# Nanobody binding to a bacterial glycosyltransferase 2-like domain-containing protein

Target: MNSIQSQRPLVTFALFAYNQEHFIRDAIRGALSQTYEPLEIILSDDCSSDRTFEIMQEMADAYEGPHQVRLNRSPENLGILGHLIDVGREARGSILVVAAGDDISKPERVAALIPMFQRSRRLGGG

Starting nanobody, numbered sequentially: DVQLVESGGGLVQPGGSLRLSCAASESIFKGNAMAWYRQGPGEQRELVAVIASDGITAYADSVKGRFTISRDNAKNMVYLLMSNLRPEDTAVYYCNRGTNGPWGQGTQVTVSS

In silico complex, binder last:
Amino acid sequence: MNSIQSQRPLVTFALFAYNQEHFIRDAIRGALSQTYEPLEIILSDDCSSDRTFEIMQEMADAYEGPHQVRLNRSPENLGILGHLIDVGREARGSILVVAAGDDISKPERVAALIPMFQRSRRLGGG
Amino acid sequence: DVQLVESGGGLVQPGGSLRLSCAASESIFKGNAMAWYRQGPGEQRELVAVIASDGITAYADSVKGRFTISRDNAKNMVYLLMSNLRPEDTAVYYCNRGTNGPWGQGTQVTVSS
């Protein structure tokens, strides 16, 4: 019996931002546009003092797509490393993908990364 | 021409930190994703972290939240900051361009109480 049904790993796509109100919309649009499923998206604010978190909330609230979107906000500015530790603890995916609040991810970004984490095989694609 | 040189390994106590470095030739590094792999005694080599040329990173479950991959495109360098190390992180660590080979000599990380 040839089964092509296999469970695809849950991936967490975490978008970290700090004081990036001018860039965050494009970055969130990239995150929400990912074609890979099942996907958890964490929009994570590092205690911004500008509109960064407000924009995250607006776009999460307006989103009606297939991905699970969660918001996270640090009670204090932790810096990127401390923020990564925090989100890594909460991430439910078996693979954690991380982008910054000024990165624009193309829709196939997550899908292209996953094969690198699969066990090594006879490589059909190189 | 083709060269990958890993360094920064050593003996560390559980809970400790290390920073690994990888110097790569421009032909390996430029425009390519870079990755760290590890191989423990009697184990298969496994991918632990990858960084794309545009800076996007991804991590395996076993290291997420503890390891951070980074790159310096001006110096053709890749780094792996390892925090909260555990005995199961003991392995030879290898840097690569996100594919199978070429491989450097690797750098040994030993986490022991």
């Amino acid at each position: 019996m040839n089964s092509i049904q296999s469970q695809r790993p849950l991936v967490t796509f975490a978008l970290f931002a700090y004081n990036q109100e001018h860039f965050i919309r494009d970055a969130i649009r990239g995150a929400l546009s990912q074609t890979y499923e099942p996907l958890e998206i964490i929009l994570s604010d590092d205690c911004s003092s500008d509109r960064t978190f407000e924009i995250m909330q607006e776009m999460a609230d307006a989103y009606e797509g297939p991905h699970q979107v969660r918001l996270n906000r640090s009670p204090e500015n932790l810096g990127i490393l401390g923020h990564l530790i925090d989100v890594g603890r909460e991430a439910r995916g078996s693979i954690l993908v991380v982008a910054a609040g000024d990165d624009i991810s193309k829709p196939e970004r997550v899908a292209a990364l996953i094969p690198m984490f699969q066990r090594s095989r006879r490589l059909g694609g190189g | 021409d083709v060269q990958l040189v890993e360094s920064g390994g050593g003996l560390v106590q559980p809970g400790g930190s290390l920073r690994l470095s990888c110097a790569a030739s421009e032909s390996i590094f430029k425009g390519n994703a870079m990755a760290w792999y590890r191989q423990g005694p009697g184990e298969q080599r496994e991918l632990v972290a990858v960084i794309a040329s545009d800076g996007i990173t991804a991590y395996a479950d076993s290291v997420k939240g503890r390891f951070t991959i980074s790159r310096d495109n001006a110096k053709n360098m890749v780094y792996l900051l390892m925090s909260n190390l555990r005995p199961e992180d003991t392995a030879v660590y290898y840097c690569n361009r996100g594919t199978n080979g070429p491989w450097g000599q690797g750098t040994q990380v030993t986490v022991s109480s």

All structures and binding changes were computed, and none was confirmed by measurement.

## CDR2 and the target strand

The first candidate combined Ile56Leu and Tyr59His in CDR2 with Asn100Leu in CDR3. Ile56 had rested against target Ala99, Asp103 and Arg109. Tyr59 had touched target Val98 and formed a backbone hydrogen bond with target Leu96, while Asn100 had no stable partner. Judged against the starting design, the set conferred greatly diminished predicted binding. No reliable complex emerged, and no single mutation could be blamed.

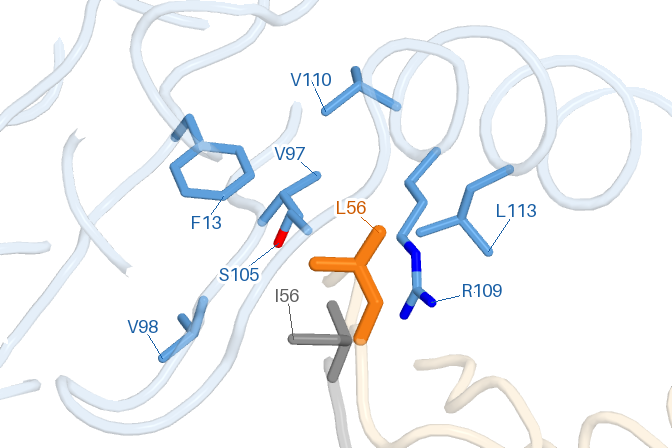
Ile56Leu near target Val97 and Arg109, with the old side chain gray, the new one orange and target residues blue. Each close-up shows one of several predicted models, with close polar atoms joined by dashes; the discussion ignores those that don't recur across predictions.

Asp54Thr, Thr57Asn and Ala58Leu altered a salt bridge to target Arg109, a residue backbone-bonded to target Val98, and a contact with target Val97 and Phe117, respectively. With these mutations, predicted binding weakened sharply. The binder's placement became uncertain, perhaps through lost charge or crowding at 58.

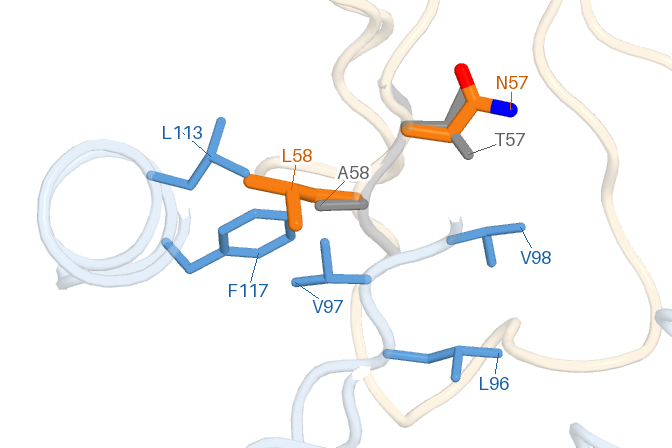
Ala58Leu and Thr57Asn, overlaid on the earlier pose, near target Val97, Val98 and Phe117.

Asp54Gly and Thr57Ser revisited two of those sites, alongside Gly98Ile at a CDR3 residue that grazed target Met116. Modelled binding got much worse, with no dependable pose. Removal of the acid at 54 was again a possible cause.

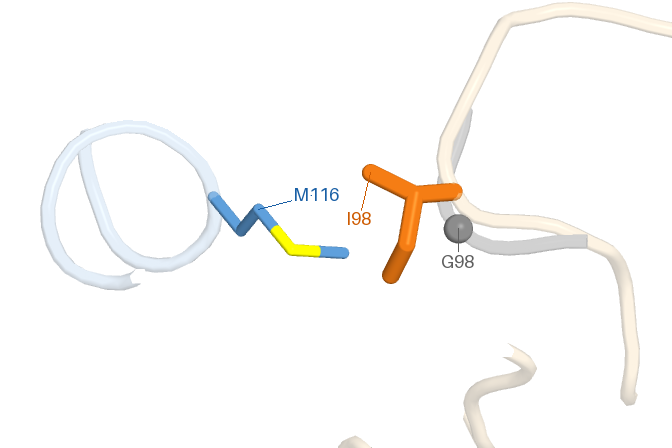
Gly98Ile, overlaid on the earlier pose, beside target Met116.

Tyr59Thr alone replaced the ring lying against target Val98. If it was made, the binder was expected to bind far worse. No convincing complex formed. Threonine can make the same backbone bond, so its short, polar side chain probably covered this hydrophobic surface poorly.

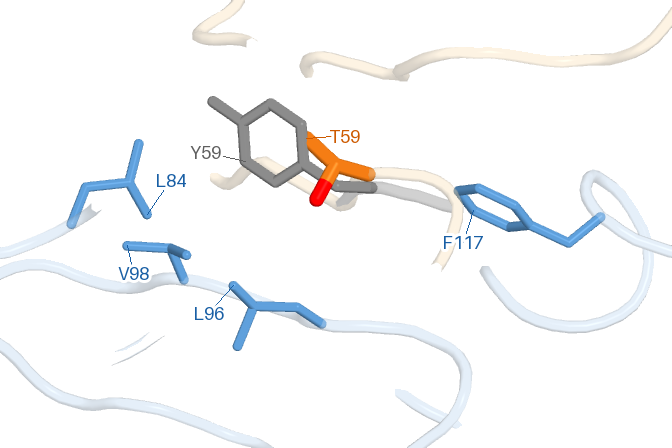
Tyr59Thr, overlaid on the earlier pose, near target Leu84, Leu96 and Val98.

Ile56Met, Thr57Leu and Asn100Ser changed the residue against target Ala99, Asp103 and Arg109, its strand-pairing neighbor, and a noncontacting site. Should the binder carry them, its affinity was predicted to fall. Leu57 kept the backbone bond and added side-chain contact with target Val98, and Ser100 stayed free. Met56 retained target Arg109 but traded Ala99 and Asp103 for Val97 and Leu113, possibly a poorer fit.

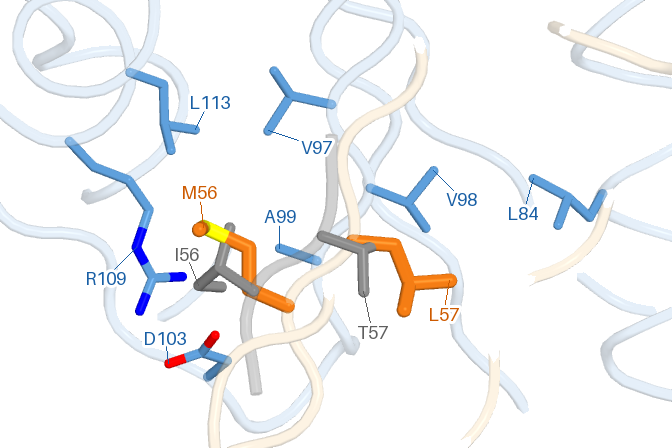
Ile56Met and Thr57Leu among target Val97, Val98, Arg109 and Leu113.

## CDR2 and the flanking helices

Ala52Leu enlarged a residue that only brushed target Arg109, and Thr57Phe enlarged the one backbone-bonded to target Val98. Once they were introduced, the modelled interaction strengthened, and this candidate became the incumbent. Leu52 settled against target Arg109 and Leu113. Phe57 kept the bond and reached target Leu84 and Val98, while Tyr59 lost its Val98 contact. Burying more nonpolar surface against the helices probably helped, though neither mutation was tested alone.

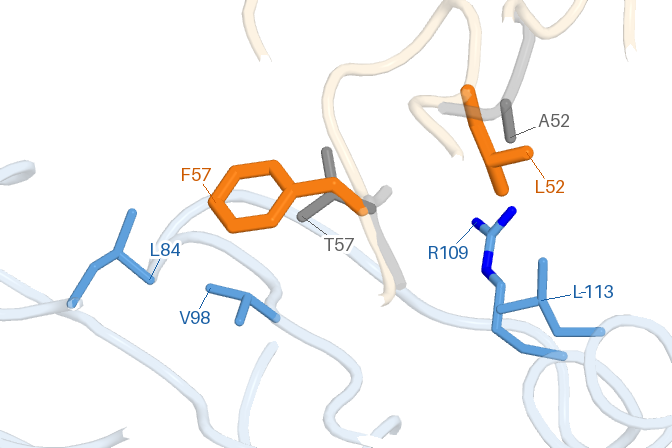
Thr57Phe and Ala52Leu with target Leu84, Val98, Arg109 and Leu113.

Leu52Phe and Phe57Ile changed both of those new helix contacts, and Tyr59Trp enlarged the residue bonded to target Leu96. Judged against the incumbent, they conferred much diminished predicted binding. The pose was unresolved, so crowding by the larger rings remained a guess.

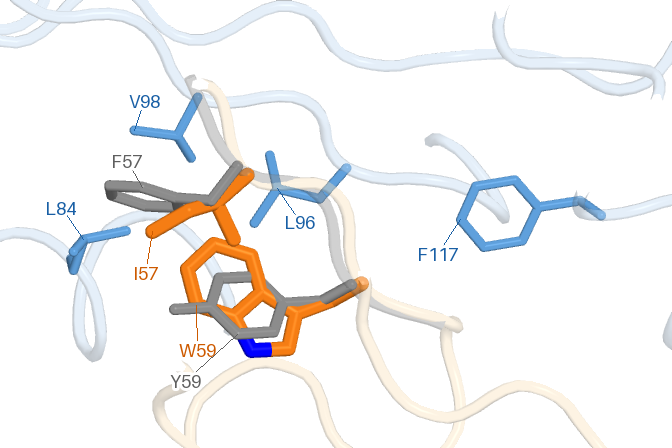
Tyr59Trp and Phe57Ile near target Leu84, Leu96 and Val98.

Ala58Gly removed the methyl group touching target Val97 and Phe117. With it, computed binding weakened greatly, and no trustworthy pose remained. Glycine may have left a hydrophobic cavity and loosened the backbone between two strand-pairing residues.

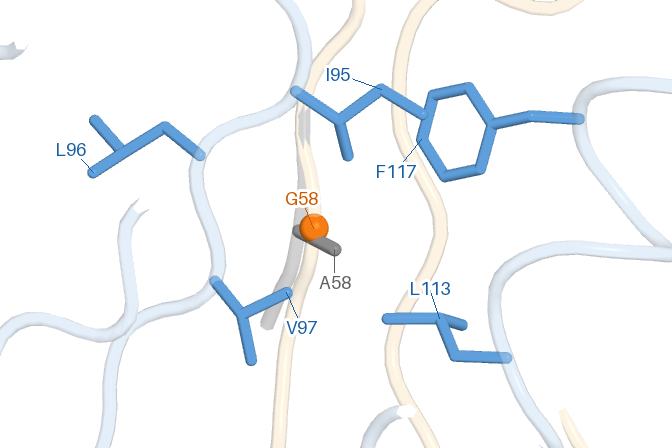
Ala58Gly beside target Val97 and Phe117.

## The CDR2 turn and target Arg109

Gly55Ile added a side chain to a residue in marginal contact with target Val98. Predicted binding got far worse, and the binder could not be placed reliably. Turns often need backbone angles that glycine adopts easily and branched isoleucine resists, which may have applied here.

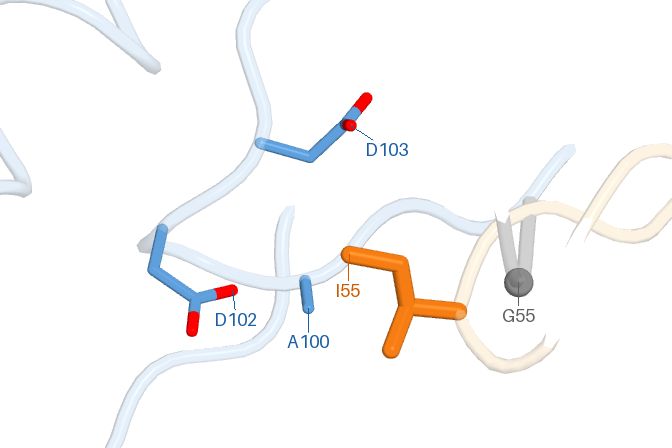
Gly55Ile near target Ala100, Asp102 and Asp103.

Asp54Arg reversed the charge paired with target Arg109, and Phe57Ile removed the ring on target Leu84 and Val98. If both were made, the binder was expected to bind much worse. No credible complex resulted. Repulsion between the arginines was plausible, but could not be separated from the ring's loss.

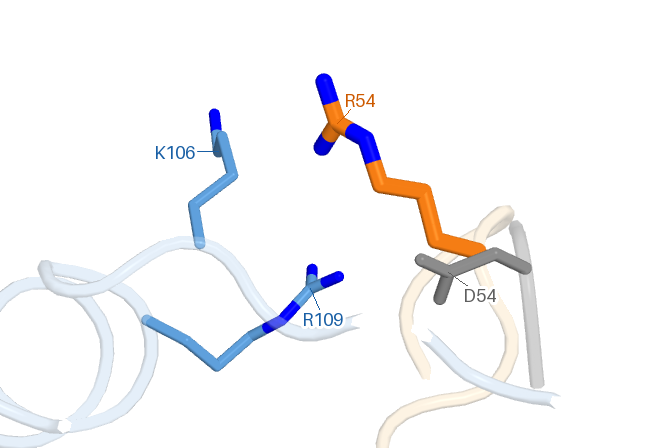
Asp54Arg, overlaid on the earlier pose, near target Lys106 and Arg109.

Ile56Arg put a long, positive side chain at the site touching target Ala99, Asp103 and Arg109. Should the binder carry it, its affinity was predicted to fall steeply. The pose was undefined. Despite the target's nearby aspartate, arginine was probably too large or too close to target Arg109.

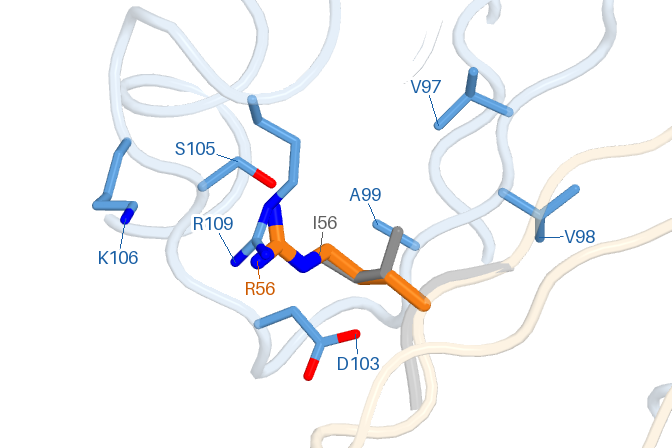
Ile56Arg, overlaid on the earlier pose, among target Ala99, Asp103 and Arg109.

Ile56Val shortened that same side chain, together with Gly98Pro at the light contact with target Met116 and Thr99Lys at a site without a steady partner. Once these were introduced, the predicted interaction strengthened, making this the incumbent. Val56 kept all of isoleucine's partners, Pro98 pressed against target Met116, and Lys99 remained unengaged. Proline may have added contact and stiffened CDR3, but its share was not isolated.

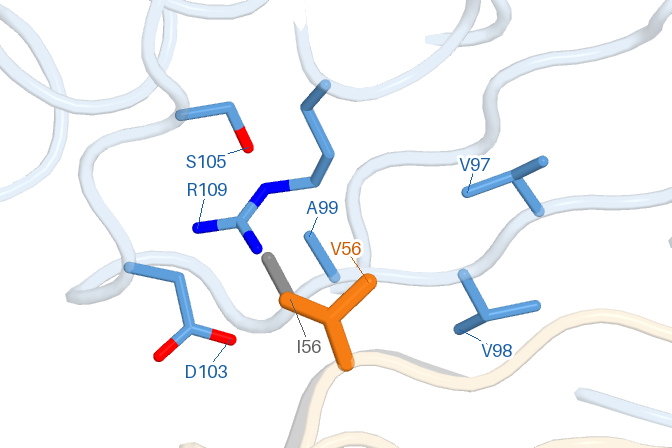
Ile56Val among target Ala99, Asp103 and Arg109.

Leu52Tyr, Asp54Glu and Val56Asn changed the residues around target Arg109, two of which also touched target Leu113 (Leu52) or Ala99 and Asp103 (Val56). Against the incumbent, they conferred greatly diminished modelled binding, without a reliable pose. Keeping the negative charge was not enough, so size and polarity may also have mattered here.

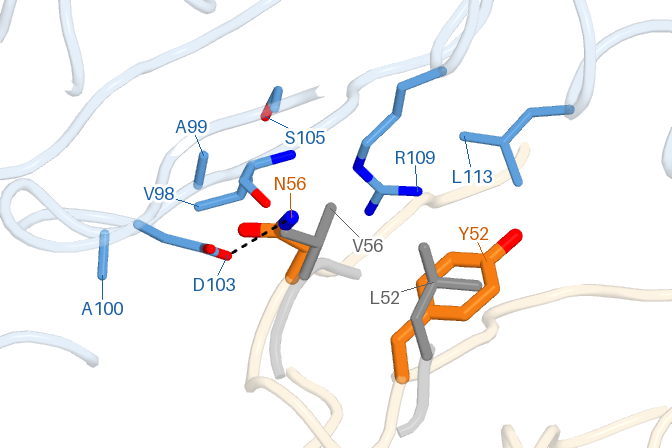
Val56Asn and Leu52Tyr near target Asp103, Arg109 and Leu113.

## The strand and the surface around target Leu84

Val56Pro, Phe57His and Tyr59Ser replaced the valine against target Ala99, Asp103 and Arg109, and both rings then touching target Leu84. With them, predicted binding weakened sharply. The backbone bonds at 57 and 59 survived, but neither residue reached target Leu84, and Pro56 retained only target Arg109. Strand pairing apparently needed side-chain burial to support it.

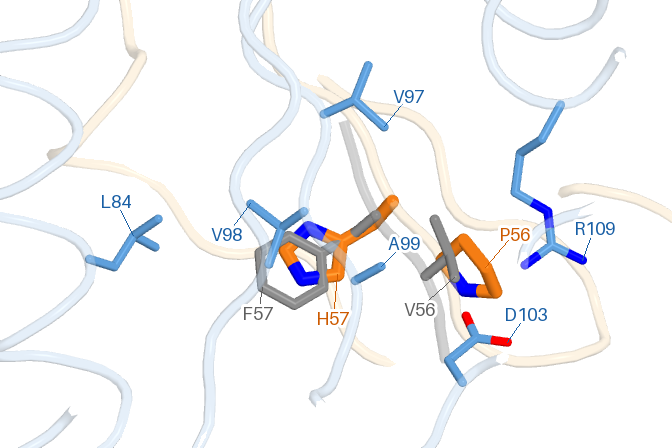
Phe57His and Val56Pro near target Leu84, Val98 and Arg109.

Val56Ile restored the original residue beside target Arg109, Ala58Gly removed the methyl on target Val97 and Phe117, and Asn100Gly changed a noncontacting site. Computed binding got much worse, and the complex was uncertain. Ala58Gly, already damaging alone, was the likeliest cause.

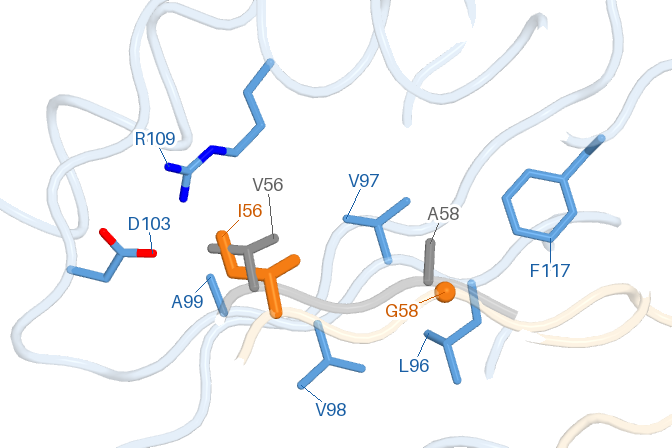
Val56Ile and Ala58Gly near target Val97, Arg109 and Phe117.

Tyr59Leu exchanged the residue touching target Leu84 and backbone-bonded to target Leu96. If it was made, the binder was expected to bind better, and it became the incumbent. Leu59 had the same partners, so contacts did not explain the gain. Leucine may have fitted beside Phe57 more comfortably while offering nonpolar reach that threonine and serine lacked.

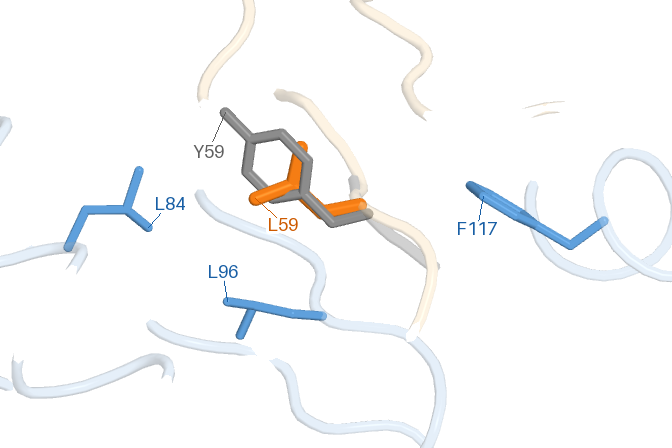
Tyr59Leu beside target Leu84, Leu96 and Phe117.

Phe57Ile replaced the ring on target Leu84 and Val98, and Pro98Met the contact with target Met116. Should the binder carry both, its affinity was predicted to fall, so the incumbent stayed. Met98 still touched target Met116, and Ile57 kept its bond and contact with target Val98 but missed Leu84. Leu52 also lost target Leu113, and Ala58 lost target Val97, suggesting a looser fit overall.

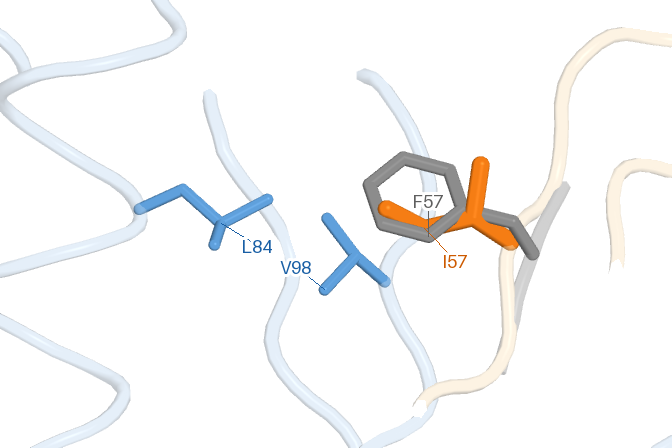
Phe57Ile beside target Leu84 and Val98.

## The whole interface

The best design carried Ala52Leu, Ile56Val, Thr57Phe, Tyr59Leu, Gly98Pro and Thr99Lys. It was predicted to bind far better than the start, with a confidently modelled interface.

Final sequence: DVQLVESGGGLVQPGGSLRLSCAASESIFKGNAMAWYRQGPGEQRELVAVILSDGVFALADSVKGRFTISRDNAKNMVYLLMSNLRPEDTAVYYCNRPKNGPWGQGTQVTVSS

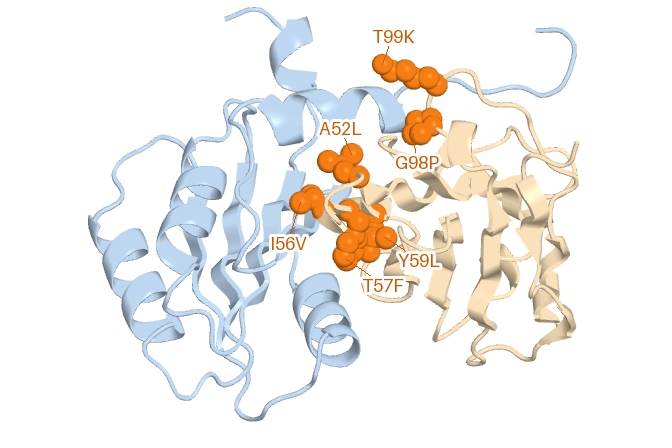
The final complex, with the target pale blue, the binder pale orange and the mutated side chains as orange spheres.

The predictions favored a CDR2 that paired through binder residues 57 and 59 with target Val98 and Leu96, supported by well-sized hydrophobic side chains. These were phenylalanine at 57 and leucine at 59 toward target Leu84, leucine at 52 toward target Arg109 and Leu113, valine or isoleucine at 56, and alanine at 58 against target Val97 and Phe117. Gly55 was best retained, as was Asp54 opposite target Arg109, although the aspartate was never changed alone.

In the binder's framework, which was not varied, Leu47, Val50 and Ala60 covered the patch formed by target Met116 and Phe117, and Pro98 of CDR3 joined them at Met116. Asp61 and Lys64 hydrogen-bonded to the target loop spanning Ala91 to Ser94, while Thr68 and Leu81 met the helix bearing target Leu81 and Leu84.

The clearest predicted liabilities were isoleucine at 55, arginine at 56, glycine at 58 and threonine at 59, each very damaging alone. Candidates with a polar residue or isoleucine substituted at 57 also fared poorly, though always alongside other mutations.